Interviewer: The target is a DUF86 domain-containing protein from Bacteroidia: MFDTELALDTLSQIKDTLSMIMARTSHIHKVDDFYMNESGMILLDSVCMKLVAVGEAIKNLDKITNKELLLKYPAVNWKDIKGMRDIIVHHYFDIDASVILYSLQKEVPDLYSTICVMLRDLSR

The starting nanobody, numbered sequentially along its chain, is: EVKLVESGGGLVQPGGSLRLSCAASGSISSLIFIGWYRQTPGKQRDLVADILPNDDADYGDSVKGRFTISRDNTKNTVYLQMNSLKPEDTAVYYCYGVKSRRTKYWGQGTQVTVSS

The predicted pose of the binder on its target:
């Protein structure tokens, strides 16, 4: 029905990006951790860029899969994931780090888990 | 290239326990998933269990609650703890790993026999 190899490549890129985000932010537990020093502020910028890239890759995955794949995984609120990308893009100069922290703590782990399940299901 | 080697099979009485190991020659972290299938004579291979990079596991219906899959990335090893074994668990158990849709690895299998 859709290009499974391209979908798997896209899912793998999303998985690797999410894994890197979680690894780089393992020491971030509160908003102040981003603002303690310049490396924390650079990390915040990097996380924002990577979340935008994930959102774009998810939109592309939806297109590649004819909007059929994501519907099979309703545990993730795909509108919220796409909405985070839009918030970052339109509010970058005044981004609220608490919104980013919430995403890191609540949304990224669940998304990562679901991407892993998708990869398995398409690879079985 | 990943080579999978099973160990821990053998003869056990009904109700007993056995722990299978699958040692990988390469990083199991690079696999989409890894796990266990089993085959009885005259039947197709059945999923026993598999495990994802985030430790989420899936189990075949006949083994849920009795078997536990786990992994140790530092040892590149996957384990299958088999409890409350029944004669119908008698089979050859194969370690199975998937790197991609086209790159799949099978071990040579280890015999598990549940008999009084």
């Amino acid at each position: 029905m859709f290009d499974t190899e391209l979908a798997l490549d896209t899912l793998s890129q999303i998985k690797d990006t999410l894994s890197m985000i979680m690894a780089r932010t393992s020491h971030i537990h509160k908003v102040d951790d981003f603002y303690m020093n310049e490396s924390g502020m650079i990390l915040l910028d990097s996380v924002c860029m990577k979340l935008v890239a994930v959102g774009e890759a998810i939109k592309n995955l939806d297109k590649i899969t004819n909007k059929e794949l994501l519907l099979k995984y309703p545990a993730v609120n795909w509108k919220d994931i796409k909405g985070m990308r839009d918030i970052i893009v339109h509010h970058y100069f005044d981004i609220d780090a608490s919104v980013i922290l919430y995403s890191l703590q609540k949304e990224v782990p669940d998304l990562y888990s679901t991407i892993c399940v998708m990869l398995r299901d398409l690879s079985r | 290239e990943v080579k999978l080697v099973e160990s821990g099979g053998g003869l056990v009485q009904p109700g007993g326990s056995l722990r299978l190991s699958c040692a990988a020659s390469g990083s199991i972290s690079s696999l989409i998933f890894i796990g266990w299938y089993r085959q009885t004579p005259g039947k197709q291979r059945d999923l026993v269990a598999d495990i994802l990079p985030n430790d989420d596991a899936d189990y075949g219906d006949s083994v849920k609650g009795r078997f536990t899959i786990s992994r140790d990335n530092t040892k590149n090893t996957v384990y299958l703890q088999m409890n409350s074994l029944k004669p119908e668990d008698t089979a050859v158990y194969y370690c199975y790993g998937v790197k991609s849709r086209r790159t799949k690895y099978w071990g040579q299998g280890t015999q598990v026999t549940v008999s009084s």

Designer: All structures and binding effects here are computed predictions, not measurements.

Interviewer: The first mutant is D56V, in the binder's CDR2, where Asp56 hydrogen-bonds to target Ser113. How does it fare?

Designer: It is predicted to be beneficial and becomes the parent sequence, the best design so far. Valine only grazes Ser113, and binder Pro53 loses its packing against target Cys116. The contacts don't explain the gain.

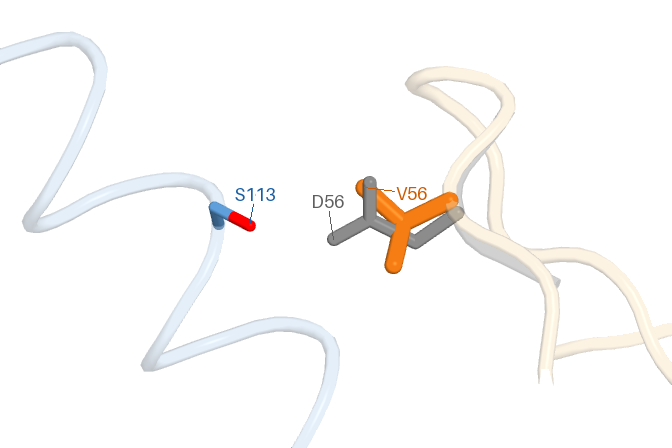
D56V near target Ser113, with the old side chain gray, the new one orange and target residues blue. Each close-up shows one of several predicted models, with close polar atoms joined by dashes; the description keeps to bonds found in a majority of the models.

Interviewer: In CDR1, Ile32 rests against target Leu119 and Arg120. What about I32Y?

Designer: The predicted effect is neutral, so isoleucine stays. Tyrosine keeps Leu119 and trades Arg120 for target Ser123, while binder Pro53 regains Cys116. It seems an even exchange.

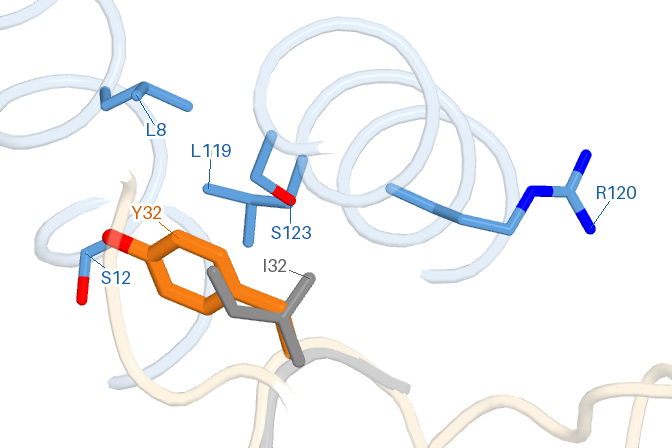
I32Y with target Leu119, Arg120 and Ser123.

Interviewer: K104E changes a CDR3 lysine that hydrogen-bonds to the backbone of target Ser123.

Designer: That is predicted to be deleterious. Glutamate finds no lasting contact, probably because its side chain cannot donate a hydrogen bond as lysine's does.

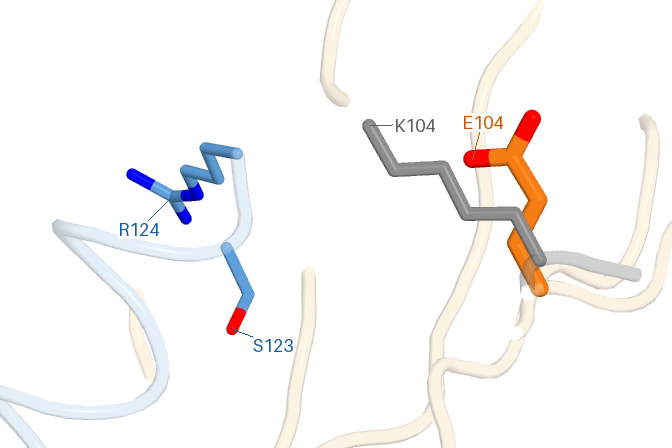
K104E with target Ser123 and Arg124.

Interviewer: And P53W? That CDR2 proline only brushes target Tyr112 and Cys116.

Designer: Strongly deleterious, by prediction, with no reliable binding arrangement. Tryptophan may be too bulky, or the loop may need proline's rigidity.

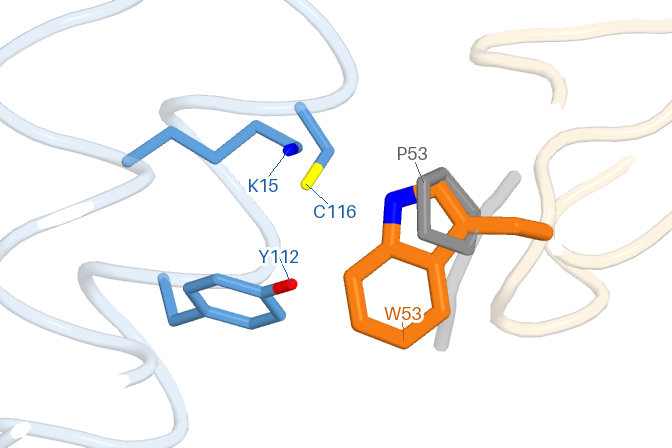
P53W with target Tyr112 and Cys116.

Interviewer: Take D50L, L52R and D58R together, in CDR2. Asp50 forms salt bridges with target Arg120 and Arg124, Leu52 contacts target Cys116, Val117 and Arg120, and Asp58 leans on Arg120 and pairs with Arg124.

Designer: This mutant is predicted to be highly deleterious, and its placement is uncertain. Removing two acids and adding two arginines opposite a positive patch plausibly turns attraction into repulsion.

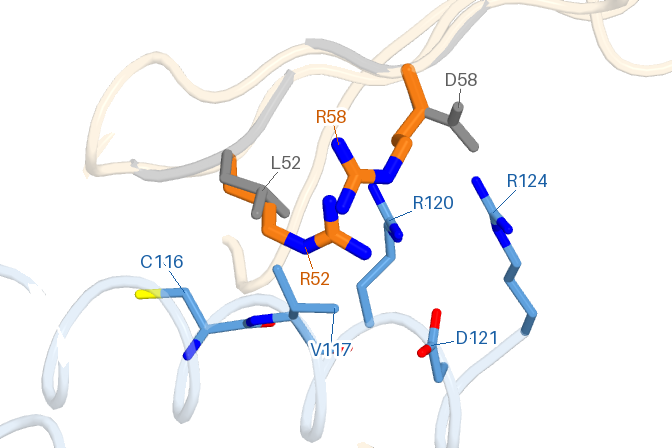
L52R and D58R overlaid on the parent's pose, near target Cys116, Arg120 and Arg124.

Interviewer: What of R101P, R102D and K104D in CDR3? Arg101 lies against target Thr4, Glu5 and Leu8 and forms a salt bridge with Glu5. Arg102 grazes Glu5, and Lys104 bonds to target Ser123.

Designer: The combination is predicted to be deleterious, with no trustworthy pose. The loop turns acidic near Glu5 and loses the Lys104 donor, either of which could contribute.

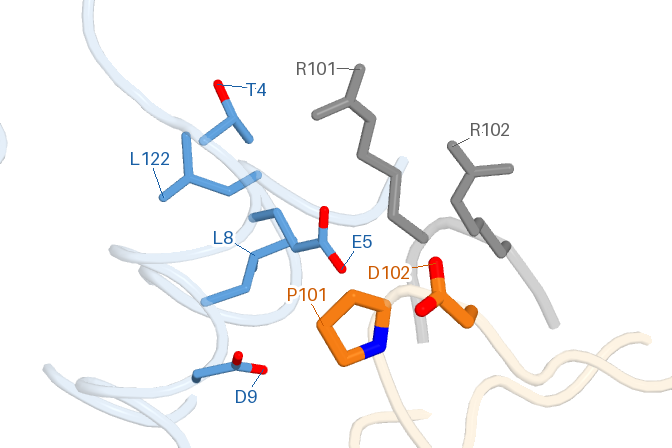
R101P and R102D with target Thr4, Glu5 and Leu8.

Interviewer: I32F with D50F puts rings in place of the isoleucine on target Leu119 and Arg120 and the aspartate pairing with both target arginines.

Designer: The prediction is strongly deleterious, and the complex is poorly defined. Since position 32 tolerates tyrosine, I suspect the missing Asp50 charge, though this pair doesn't isolate it.

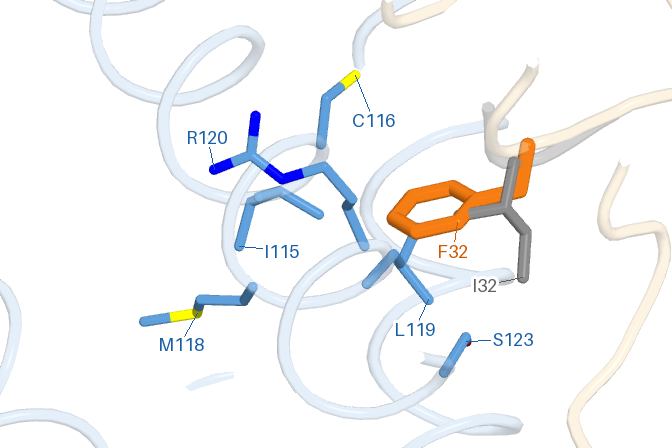
I32F overlaid on the parent's pose, near target Leu119, Arg120 and Ser123.

Interviewer: How about F33I, D50Y and R101G? Phe33, in CDR1, covers target Arg120, Ser123 and Arg124. Asp50 pairs with those arginines, and Arg101 with target Glu5.

Designer: They are predicted to be very deleterious together, leaving no dependable pose. The target arginines lose both an aromatic neighbor and a countercharge, which may be the cause.

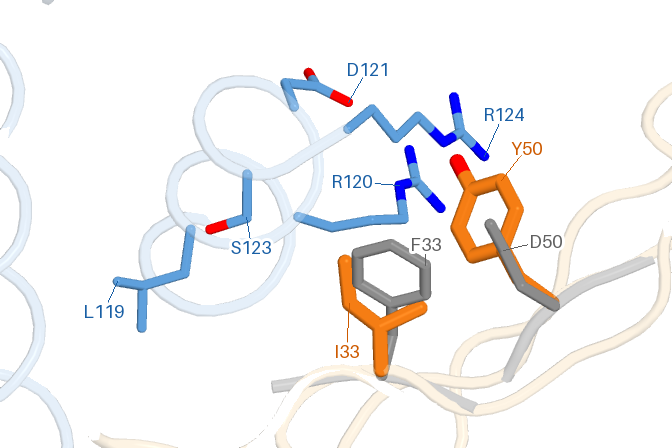
F33I and D50Y overlaid on the parent's pose, near target Arg120, Ser123 and Arg124.

Interviewer: R102K alters the arginine that just reaches target Glu5.

Designer: It is predicted to be neutral and isn't kept. Lysine makes no persistent contact, but it retains the charge, and there was apparently little to lose.

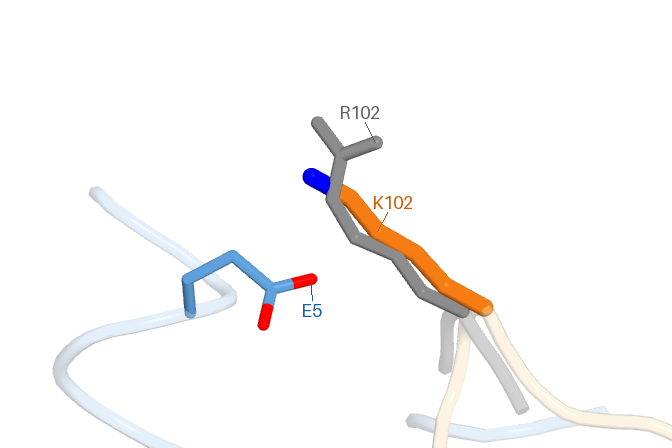
R102K with target Glu5.

Interviewer: Next come I32P, F33E and R101K. Ile32 and Phe33 sit over the target's stretch from Leu119 to Arg124, and Arg101 meets target Thr4, Glu5 and Leu8.

Designer: A strongly deleterious effect is predicted, without a clear binding mode. Proline may distort CDR1 while glutamate removes its aromatic surface, but their effects can't be separated.

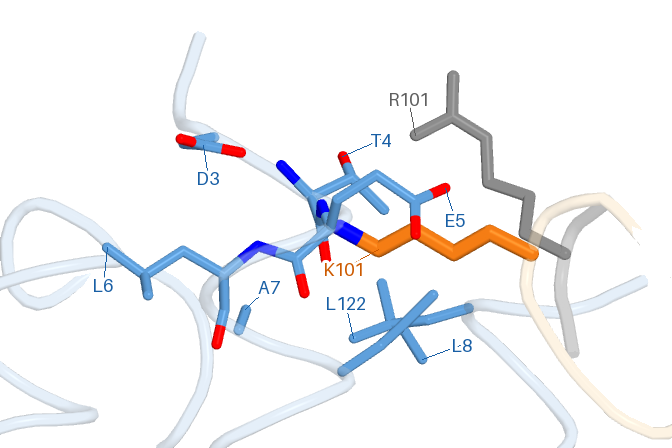
R101K overlaid on the parent's pose, near target Thr4, Glu5 and Leu8.

Interviewer: What happens with L52F and D58N? Leu52 nestles against target Cys116, Val117 and Arg120, and Asp58 pairs with target Arg124.

Designer: This pair is predicted to be highly deleterious, with no convincing pose. The ring may crowd the target helix, and asparagine cannot form the salt bridge.

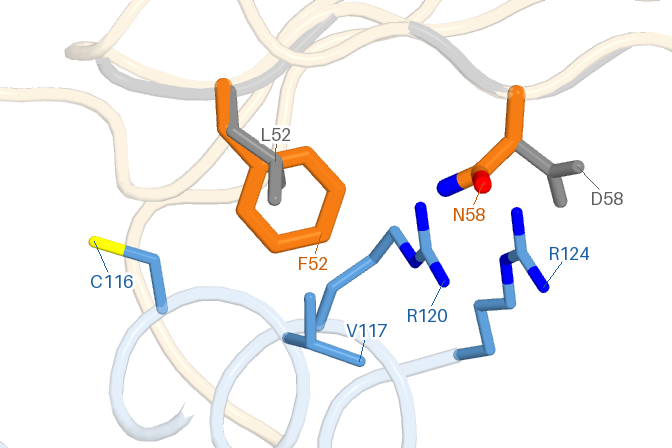
L52F and D58N overlaid on the parent's pose, near target Cys116, Val117, Arg120 and Arg124.

Interviewer: Consider F33D with N54F. Phe33 lies over the target arginines, while Asn54, in CDR2, touches target Tyr112 and hydrogen-bonds to Ser113.

Designer: The mutant is predicted to be severely deleterious, and its position is unresolved. Losing both the ring at 33 and the hydrogen bond at 54 is a plausible reason.

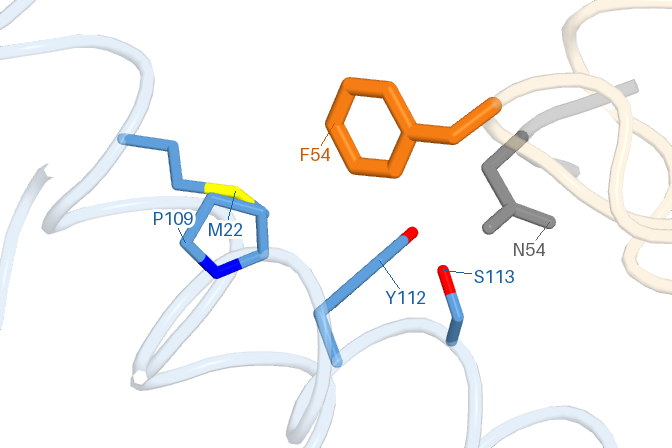
N54F with target Tyr112 and Ser113.

Interviewer: And R101P, T103V and K104D? Arg101 pairs with target Glu5, Thr103 has no regular partner, and Lys104 bonds to target Ser123.

Designer: Strongly deleterious in the prediction, with no reliable pose. An acid at 104 is unfavorable alone in K104E, so K104D is a suspect. This says little about the other substitutions individually.

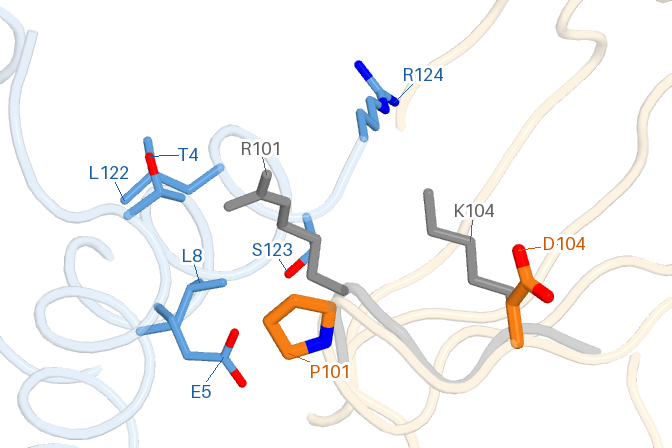
R101P and K104D with target Glu5, Leu8 and Ser123.

Interviewer: Now L52T, N54T and K99P. Leu52 contacts target Cys116, Val117 and Arg120, and Asn54 meets target Tyr112 and Ser113. Lys99, in CDR3, has no stable contact.

Designer: The set is predicted to be strongly beneficial and becomes the parent sequence. Thr52 keeps leucine's partners, Thr54 retains Tyr112 and both packs against and hydrogen-bonds to Ser113, and Pro99 stays off the target. Binder Val56 gains packing with Val117 and a backbone hydrogen bond to Arg120, while binder Arg101 leaves target Thr4. Compact threonines may let CDR2 settle closer, and proline may stiffen CDR3, but no single substitution can take the credit.

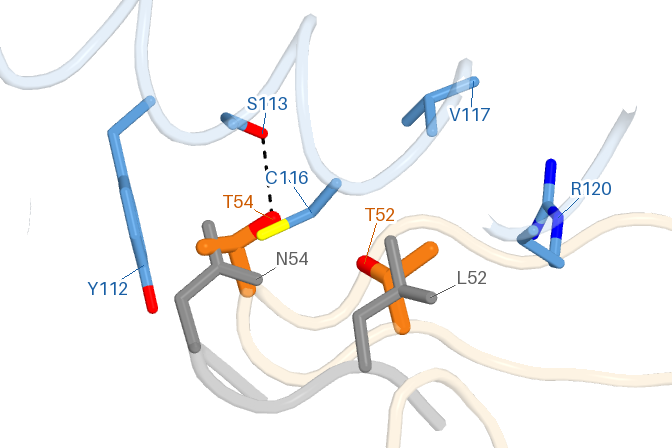
L52T and N54T with target Tyr112, Ser113, Cys116, Val117 and Arg120.

Interviewer: D50Q, by itself, replaces the aspartate paired with target Arg120 and Arg124.

Designer: It is predicted to be highly deleterious, leaving the binding mode uncertain. Glutamine is polar but uncharged, so this is the clearest suggestion that position 50 needs its negative charge.

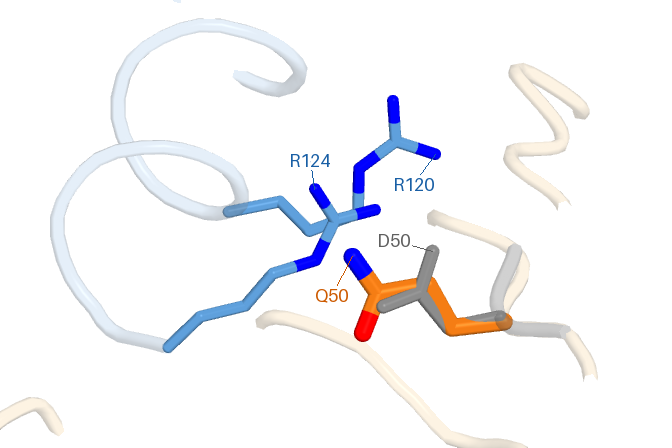
D50Q overlaid on the parent's pose, near target Arg120 and Arg124.

Interviewer: F33Y adds a hydroxyl to the ring against target Arg120, Ser123 and Arg124.

Designer: That substitution is predicted to be deleterious. Tyrosine retains only Arg120, perhaps because accommodating the hydroxyl shifts the ring.

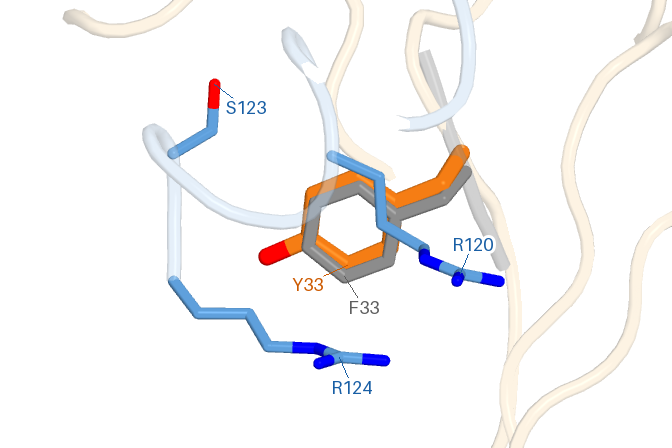
F33Y with target Arg120, Ser123 and Arg124.

Interviewer: What about Y96K with R101P, in CDR3? Tyr96 has no steady partner, and Arg101 now only skims target Ser123.

Designer: The pair is predicted to be beneficial and is carried into the parent sequence. Lys96 grazes target Arg124, and Pro101 packs against target Leu8. That nonpolar contact may help, though neither substitution is tested alone. The earlier R101P mutants had a different parent and also carried K104D, which could explain the contrast.

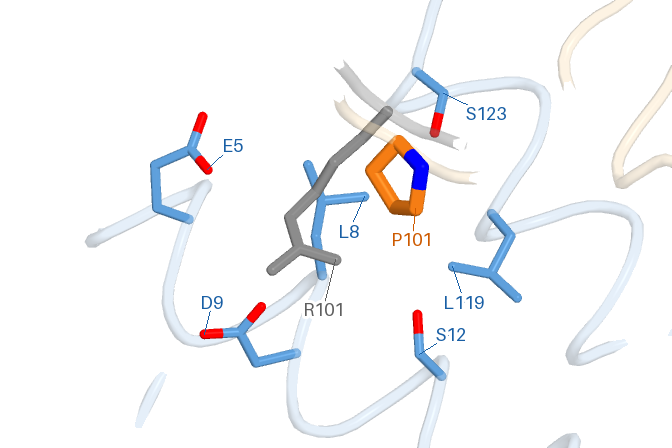
R101P with target Glu5, Leu8 and Ser123.

Interviewer: Then T54Y, K96Q and P101L. Thr54 meets target Tyr112 and Ser113, Lys96 brushes target Arg124, and Pro101 rests on target Leu8.

Designer: The predicted result is strongly deleterious, with no dependable pose. As in the N54F mutant, a ring at 54 may be too large, though losing proline's constraint could also matter.

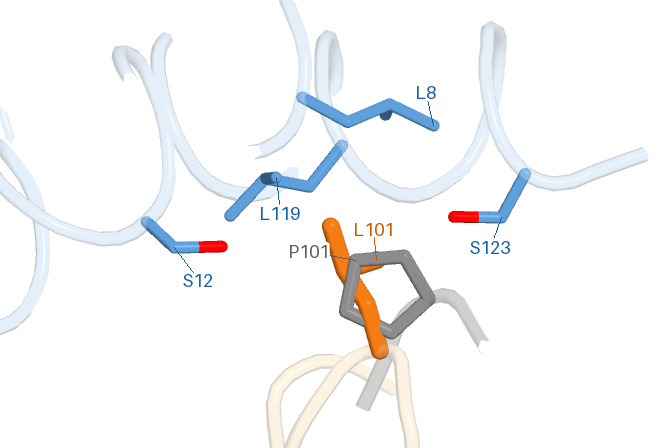
P101L with target Leu8, Leu119 and Ser123.

Interviewer: And R102H, where Arg102 now forms a salt bridge with target Glu5?

Designer: It is predicted to be neutral, so arginine remains. Histidine hydrogen-bonds to Glu5 instead, which seems to serve about as well.

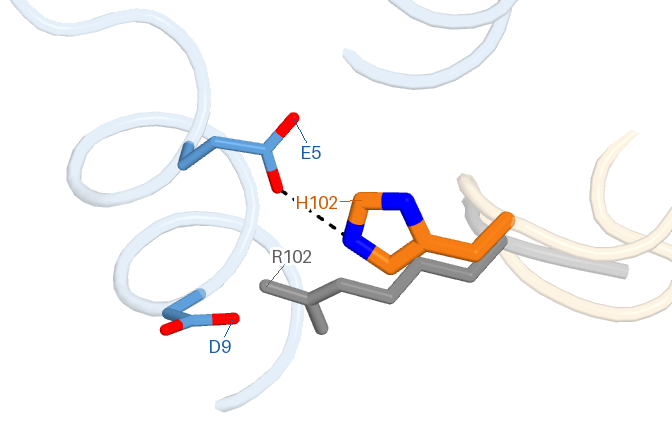
R102H with target Glu5 and Asp9.

Interviewer: Which design is best overall?

Designer: The one carrying L52T, N54T, D56V, Y96K, K99P and R101P. It is predicted to be far better than the start, with a confidently modelled interface: EVKLVESGGGLVQPGGSLRLSCAASGSISSLIFIGWYRQTPGKQRDLVADITPTDVADYGDSVKGRFTISRDNTKNTVYLQMNSLKPEDTAVYYCKGVPSPRTKYWGQGTQVTVSS

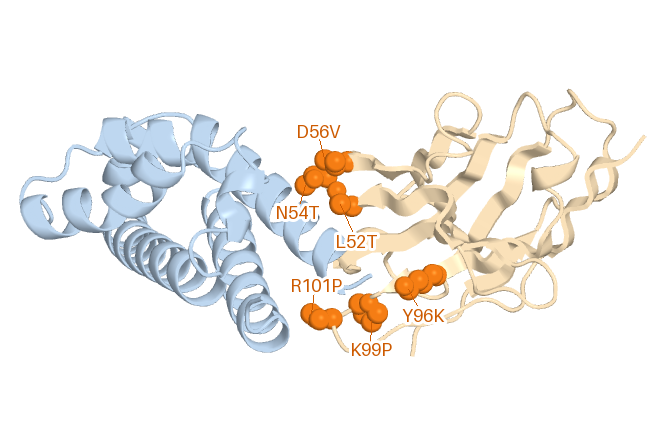
The final complex, with the target pale blue, the binder pale orange and side chains that differ from the start as orange spheres.

Interviewer: So what does this target want from a binder?

Designer: The predictions favor acids at binder positions 50 and 58 facing target Arg120 and Arg124, with the firmest evidence for Asp50, and Phe33 lying over those arginines. Along the target helix from Tyr112 to Val117, they favor compact binder residues: Thr52, Pro53, a hydrogen-bonding Thr54 and a nonpolar Val56. In CDR3, they favor Lys104 bonding to the backbone of target Ser123 and, more tentatively, Pro101 against target Leu8. Binder positions 32 and 102 allow some variation.

They disfavor removing the charge at 50, replacing Phe33 even with tyrosine, putting an acid at 104, and placing large rings at 52 to 54, although among those rings only P53W is tested alone.